# Tuning a nanobody against a KTSC domain protein

The target is a KTSC domain-containing protein from Sutterella. The starting nanobody meets it around a helix near the target's C-terminus.

Target sequence: MKRIPIHRGGITSAGYDRTRRWLDVEFDTKRVLRAENVGSEIADRFLHSSAPHEYWKEEIEDVYTVREISAKESDEEKPAAKKSIDDLKRLFGDL

Starting nanobody: QVQLQESGGGLVQAGGSLRLSCAKSGRGYITEIDGWFRQAPGKEREFVAAIEVGDGVANYADSVKGRFTILRDKGMNTAYLQMNSLEPEDTAVYYCAAHMRDIRSGRSGPFWGQGTQVTVSS

A model of the two together, with the target as the first chain:
């Protein structure tokens, strides 16, 4: 996923993967957060927002599943999302 | 309520093949993921294979890669496990499982079969 520069509201860059529906946001703290299952309309509104941090907090952070990702994850182009075996075990309740 | 029933298990000689089937009964559910697990005597249940219905992406345990194939019947909502080049170590009770969405509630969760015995003789 390619991120574009933002440099506003404590956000350094952000990018959107339409196929996977991921919105990745890099903050000035160097943390990268991934919002999952984000529609292209919402992603476009975020990327063109004059107040992107406020939009993130109000429209994204509490609406979508958000997780922190590693620098390696954020820099790699990933194939279509593939669940790990551990992910599958968890879904089936294999504890 | 949904019930899963395995069939196709039995006794086979090493090097042989078996195909397991997983029939699902009940309406009002959509399958998201079909899976197979197995449990050998004295061992913990282990993952064998799963296939995601939406994109057809399959995952296999390293111990079965290249020998086992998970398949789905379009329209019949039935999963299969094709097992080739069977070894005595494959002897286990095989369980089908499905992660399914209830159309009415929108909730998803796992459902399990009762298991079918596969025995591979040397």
């Amino acid at each position: 996923m390619k991120r574009i520069p933002i440099h506003r509201g404590g956000i350094t860059s952000a990018g959107y993967d339409r196929t996977r529906r991921w919105l990745d946001v890099e903050f000035d703290t160097k943390r990268v957060l991934r919002a999952e299952n984000v529609g292209s309309e919402i992603a476009d509104r975020f990327l063109h927002s004059s107040a992107p941090h406020e939009y993130w907090k109000e429209e994204i952070e509490d609406v979508y599943t958000v997780r922190e990702i590693s620098a390696k994850e954020s820099d790699e182009e990933k194939p279509a999302a593939k669940k790990s075996i551990d992910d599958l075990k968890r879904l089936f309740g294999d504890l | 309520q949904v019930q899963l029933q395995e069939s196709g298990g039995g006794l086979v000689q090493a090097g042989g093949s078996l195909r397991l089937s997983c029939a699902k009964s009940g309406r009002g559910y959509i399958t998201e993921i079909d899976g197979w697990f197995r449990q050998a005597p004295g061992k913990e249940r282990e993952f064998v294979a799963a296939i995601e219905v939406g994109d057809g992406v399959a995952n296999y345990a390293d111990s079965v890669k290249g020998r086992f194939t998970i398949l789905r019947d379009k329209g019949m909502n039935t999963a299969y496990l094709q097992m080739n080049s069977l070894e005595p170590e494959d002897t286990a009770v095989y369980y089908c499982a499905a992660h399914m969405r209830d159309i009415r509630s929108g909730r998803s969760g796992p459902f399990w079969g009762q298991g079918t015995q596969v025995t591979v003789s040397s």

Every structure and binding outcome here comes from computation, with nothing measured. Residues are numbered sequentially along each chain, without an antibody numbering scheme.

Initially, binder I33, F37, A97, H99, P110 and W112 surround target F92, while binder I33, F47, A50 and N59 meet target L88. Salt bridges join binder E52 to target K83 and binder R45 to target D94. Each trial changes the parent sequence, meaning the best binder design so far.

## Trial 1: I33->G + A58->P

Against the parent sequence, I33->G + A58->P likely loses on binding. In CDR1, I33 rests against target K83, L88 and F92, whereas A58 in CDR2 only grazes target K82. The variant has no reliable pose, so lost hydrophobic packing is only a plausible cause.

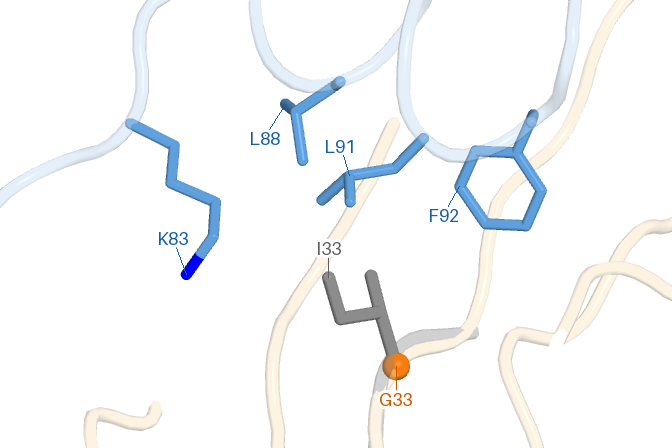
I33->G overlaid on the parent pose, with the old side chain gray, the new residue orange, and target K83, L88, L91 and F92 blue. Each close-up shows one of several predicted models, with close polar atoms joined by dashes; the discussion ignores those that don't recur across predictions.

## Trial 2: A50->W

The A50->W variant loses to the parent sequence on predicted affinity. This small CDR2 residue sits against target L88. Tryptophan may be too bulky there, though its placement is uncertain.

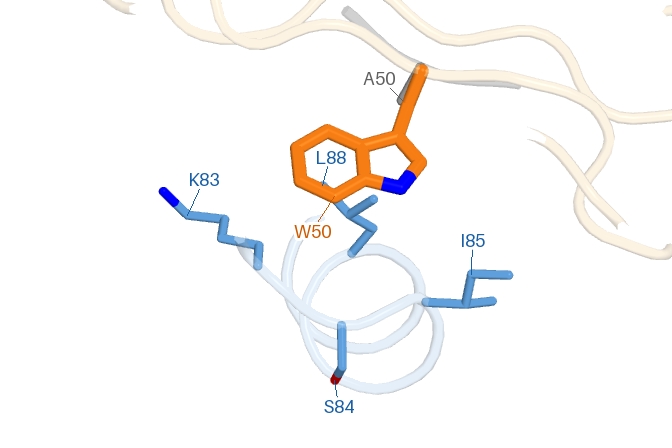
A50->W overlaid on the parent pose beside target K83, I85 and L88.

## Trial 3: I33->K + A97->P

Under I33->K + A97->P, expected affinity goes down. Both I33 and CDR3's A97 touch target F92, and no dependable pose emerges after the changes. Lysine may bring charge into a hydrophobic contact, or proline may distort the backbone.

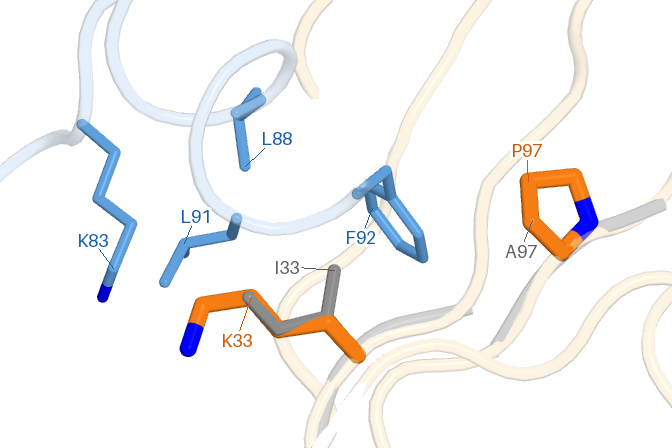
I33->K + A97->P overlaid on the parent pose near target L88 and F92.

## Trial 4: D55->Y + A97->F

Computed affinity following D55->Y + A97->F turns out lower. D55 in CDR2 has no steady partner, while A97 lies against target F92. Phenylalanine could crowd that ring, but the pose is uncertain and neither change is tested alone.

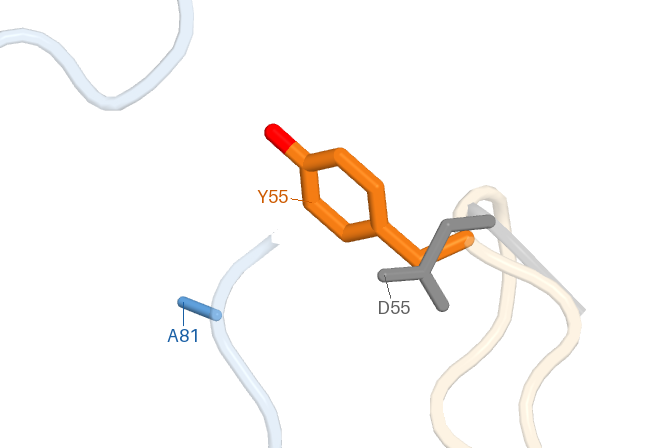
D55->Y overlaid on the parent pose near target A81.

## Trial 5: G28->Y + R101->Y

The G28->Y + R101->Y variant looks, in prediction, like a better binder than the parent sequence, and both changes carry forward. Neither old residue has a steady target contact. Now Y28 in CDR1 leans on target helix residues S40 and D44. Y101 in CDR3 lies against target K2 and I4 and hydrogen-bonds to the backbone of K2 and Y16. Tyrosine seems to suit this mixed surface by offering both a ring and a hydroxyl.

The pose shifts, separating binder V57 from target K82. Binder R27 gains a salt bridge to target E41, binder Y29 a backbone hydrogen bond to target H48, and binder I30 contact with target I4.

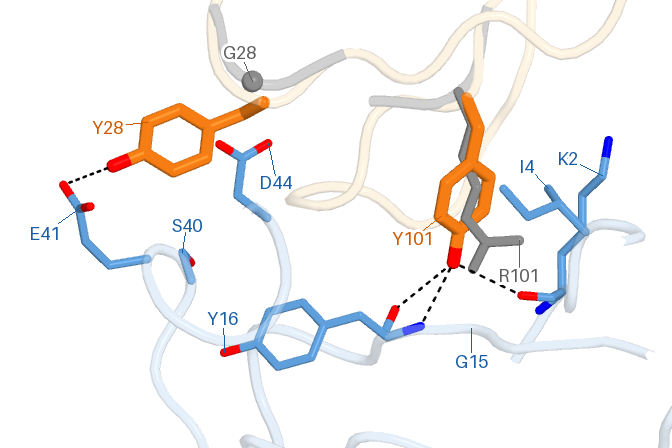
G28->Y + R101->Y in the new pose, with target K2, I4, Y16, S40 and D44.

## Trial 6: I103->L + S108->R

The predicted effect of I103->L + S108->R on binding is strongly negative. In the parent's CDR3, I103 nestles among target Y16, A43, D44 and L47, and S108 hydrogen-bonds to target K2. The variant cannot be placed reliably, and this trial alone cannot separate the changes.

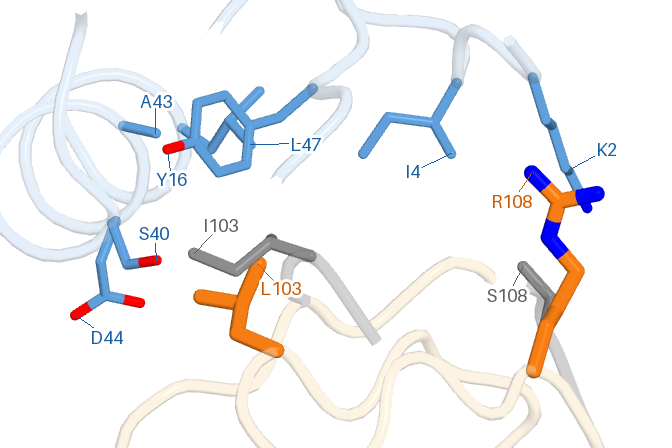
I103->L + S108->R overlaid on the parent pose near target K2, Y16, D44 and L47.

## Trial 7: E32->F + E52->D

Against the parent sequence, E32->F + E52->D likely loses heavily on binding. E32 in CDR1 forms a salt bridge with target K2, as E52 in CDR2 does with target K83. Phenylalanine removes one charge and aspartate shortens the other's reach. Both bridges may suffer, though no trustworthy pose confirms it.

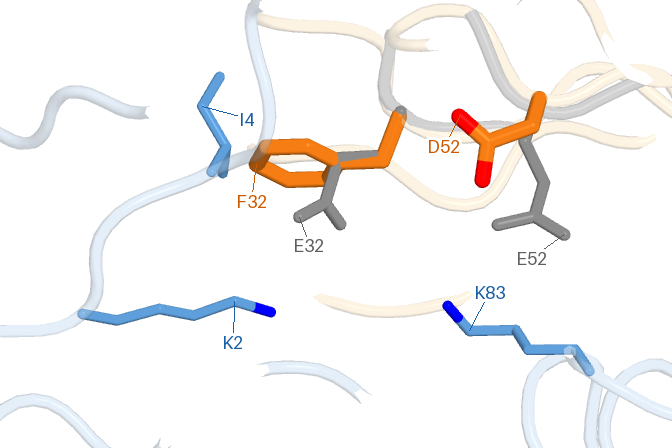
E32->F + E52->D overlaid on the parent pose near target K2, I4 and K83.

## Trial 8: S108->R

The S108->R variant loses to the parent sequence on modelled affinity. Its pose is unresolved, but replacing serine's hydrogen bond to target K2 with a bulky positive group plausibly repels that lysine. This may explain part of trial 6.

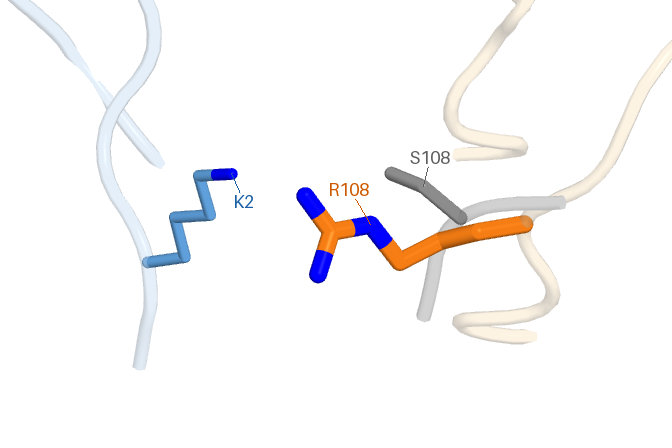
S108->R beside target K2.

## Trial 9: Y28->D + G54->L

Under Y28->D + G54->L, predicted affinity goes down. D28 gives up tyrosine's contacts with target S40 and D44, perhaps repelled by that acidic helix. In CDR2, L54 reaches target R3, where glycine only skirts target P5 to H7. However, the pose shifts, and CDR1 loses its bonds to target E41 and H48.

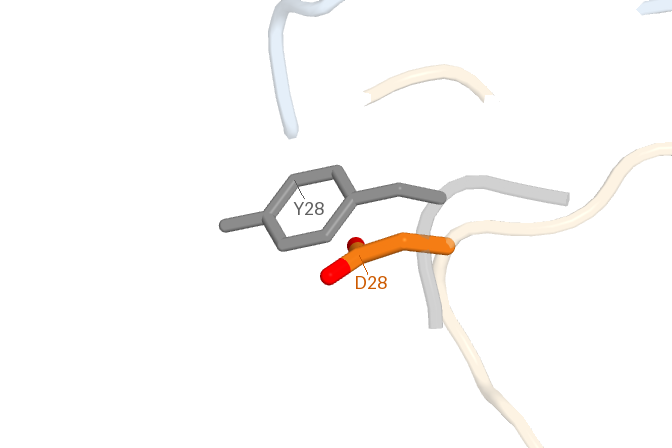
Y28->D in the new pose, with no target residue near enough to draw.

## Trial 10: I103->L

Computed affinity following I103->L turns out higher, and leucine joins the parent sequence. It keeps isoleucine's contacts with target Y16, D44 and L47 but drops A43. The contacts do not explain the gain, though leucine's different branching may fit better. The loss in trial 6 therefore seems to involve R108.

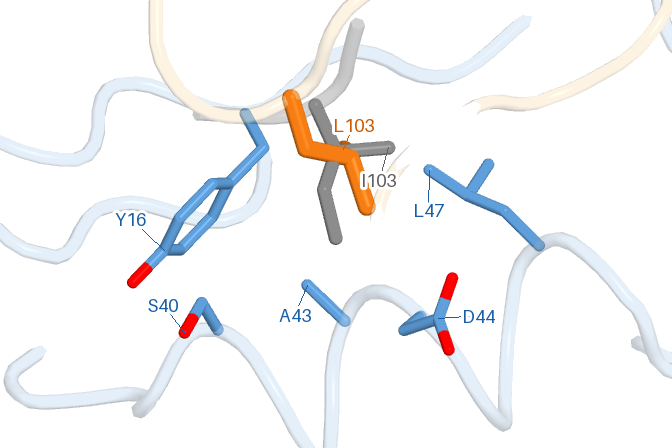
I103->L among target Y16, A43, D44 and L47.

## Trial 11: R27->K + Y101->K

The R27->K + Y101->K variant looks like a far worse binder in prediction. Neither lysine holds a steady contact, so the bridge to target E41 and the bonds to the target's K2 and Y16 backbone vanish. The pose shifts, and binder Y28 and Y29 also lose contacts. Keeping the charge at position 27 is not enough in this pair.

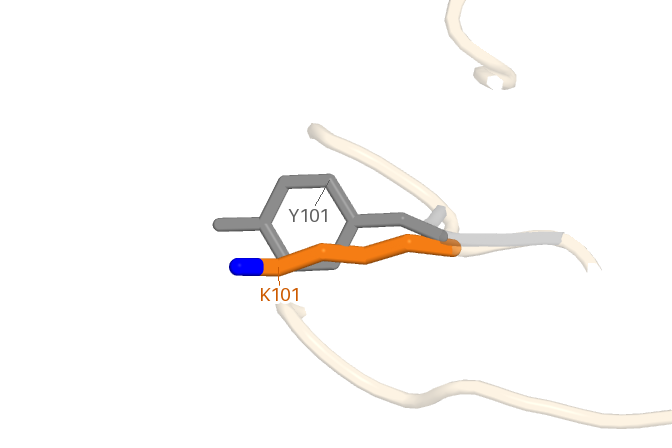
Y101->K in the new pose, with no target residue near enough to draw.

## Trial 12: R104->E + G109->K

The modelled effect of R104->E + G109->K on binding is positive, and both CDR3 changes are kept. R104 lies against target R18, putting like charges together. E104 keeps that contact and adds a salt bridge, while binder Y101 gains target G15. Position 109 has no steady partner before or after, so charge pairing is the likelier cause, although it is not isolated.

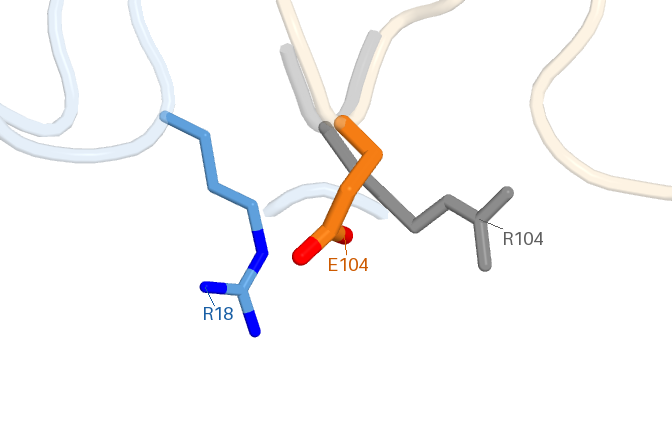
R104->E beside target R18.

## Trial 13: H99->Y

Against the parent sequence, H99->Y likely wins on binding, and it carries forward. Both rings at this CDR3 position touch target L91 and F92, and binder L103 loses target L47. These contacts leave the gain unexplained, but the larger ring may cover the hydrophobic pair more fully.

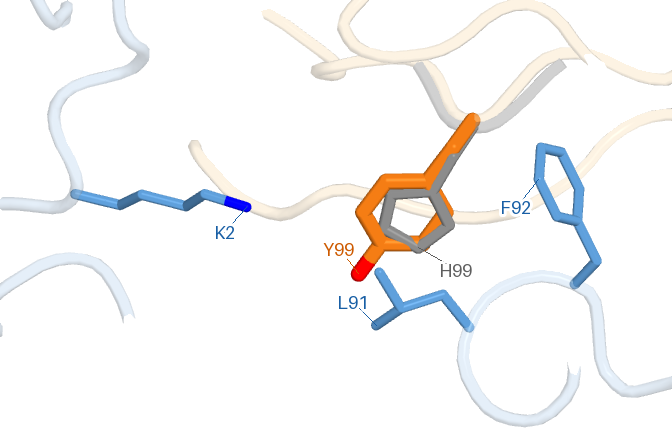
H99->Y near target K2, L91 and F92.

## Trial 14: Y101->D

The Y101->D variant loses badly to the parent sequence on predicted affinity. Besides its hydrogen bonds to the target backbone, Y101 now touches target K2, I4, G15 and L47. Aspartate yields no reliable pose, and probably lacks the reach and nonpolar surface to substitute.

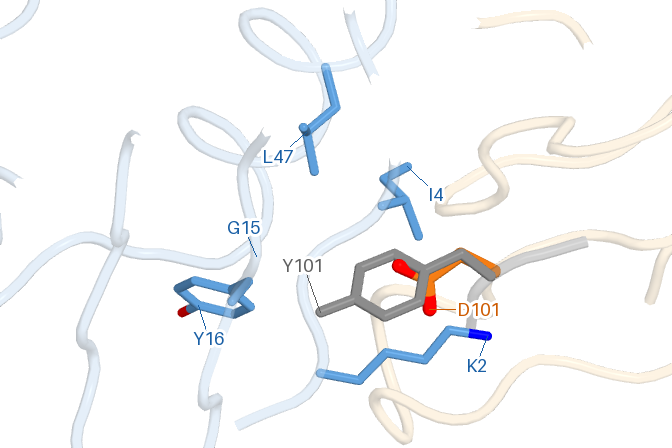
Y101->D overlaid on the parent pose among target K2, I4, G15, Y16 and L47.

## Trial 15: G54->D + L103->P

Under G54->D + L103->P, expected affinity falls sharply. G54 has little contact to lose, but L103 meets target Y16, A43 and D44. Neither replacement engages steadily, and the shifted pose costs binder Y28 and I30 contacts too. Proline may both remove packing and bend CDR3.

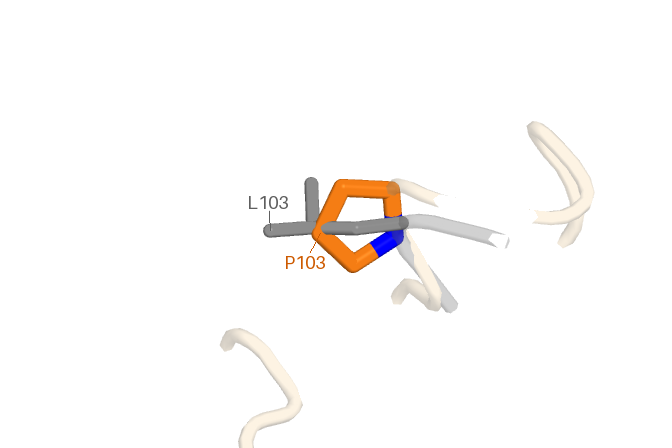
L103->P in the new pose, with no target residue near enough to draw.

## Trial 16: Y101->R

Computed affinity following Y101->R turns out much lower. Arginine merely brushes target K2 and Y16, where tyrosine forms hydrogen bonds, and binder E32, L103 and S108 lose contacts as well. Since either charge fares poorly here, the site appears to prefer tyrosine's neutral ring and hydroxyl.

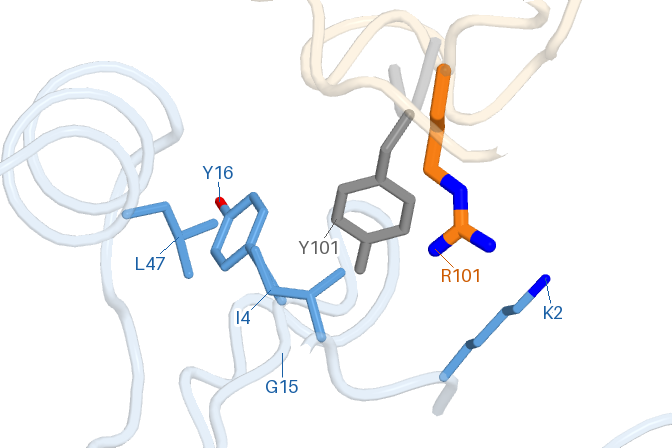
Y101->R among target K2, I4, G15, Y16 and L47.

## Trial 17: L103->G

The L103->G variant looks, as modelled, like a far worse binder than the parent sequence. Contact with target Y16, A43 and D44 disappears at this position, and neighbouring binder E104 loses its bridge to target R18. Leucine may thus both pack against the target and steady the loop.

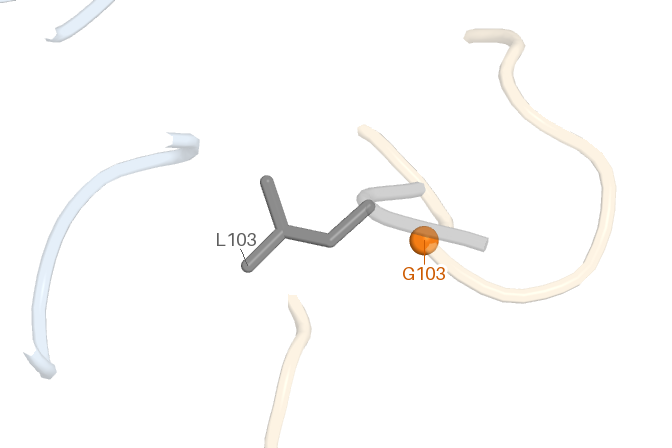
L103->G in the new pose, with no target residue near enough to draw.

## Trial 18: R27->Y + I30->P

The predicted effect of R27->Y + I30->P on binding is strongly negative. Y27 trades the bridge to target E41 for hydrogen bonds to target D44 and H48. I30 rests on target I4, L47 and H48, whereas P30 only grazes the first two. Binder Y29 gains contacts, but Y28 stops packing against target S40 and D44. The new CDR1 contacts apparently cannot repay the losses.

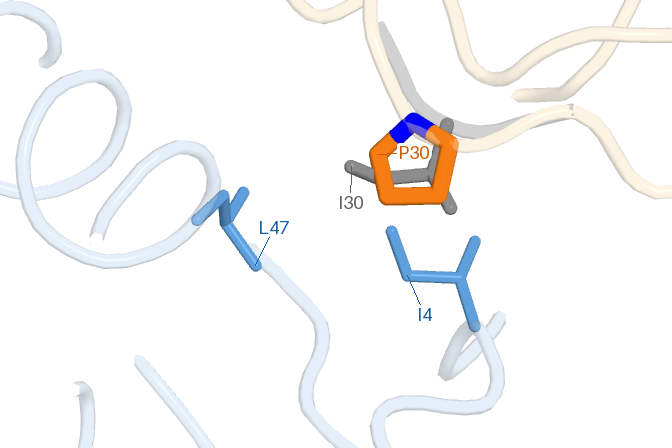
I30->P in the new pose near target I4 and L47.

## Trial 19: A98->R + G106->I

Against the parent sequence, A98->R + G106->I likely loses on binding by a wide margin. A98 scarcely reaches target F92, and G106 only skims target K2 and Y16. These faint contacts explain little, and the variant's pose is uncertain. Larger side chains may disturb the shape of CDR3.

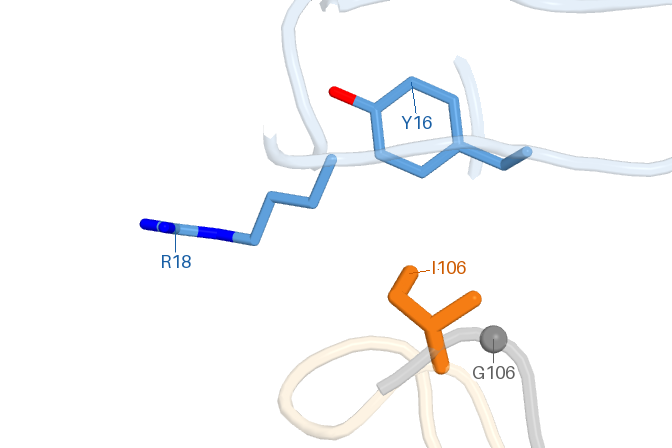
G106->I overlaid on the parent pose near target Y16 and R18.

## The resulting design and what the target wants

The best design is that of trial 13, carrying G28->Y + H99->Y + R101->Y + I103->L + R104->E + G109->K. It is predicted to bind far better than the start, with a confidently modelled interface.

Final sequence: QVQLQESGGGLVQAGGSLRLSCAKSGRYYITEIDGWFRQAPGKEREFVAAIEVGDGVANYADSVKGRFTILRDKGMNTAYLQMNSLEPEDTAVYYCAAYMYDLESGRSKPFWGQGTQVTVSS

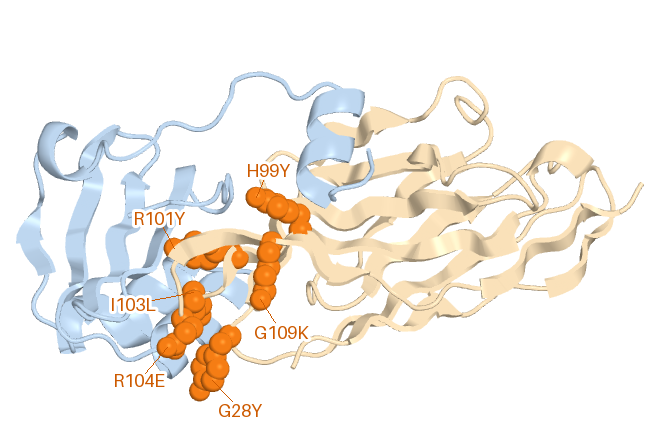
The final complex, with the target pale blue, the binder pale orange and the changed side chains as orange spheres.

The predictions favor a binder that covers two regions. Around target L88, L91 and F92, they favor hydrophobic and aromatic side chains at binder I33, F37, F47, Y99 and W112, with small residues at 50 and 97 and flanking salt bridges from R45 and E52.

On the surface running from target K2 and Y16 to the helix bearing D44, they favor binder tyrosine at 101 and leucine at 103, both supported by single changes. Paired changes also point to binder Y28 and I30, and to complementary charges: binder R27, E32 and E104 opposite target E41, K2 and R18, respectively.

The predictions argue against a charge at binder position 101, glycine at 103, arginine at 108 and tryptophan at 50. Every variant that introduces proline also fares worse, though always alongside another change.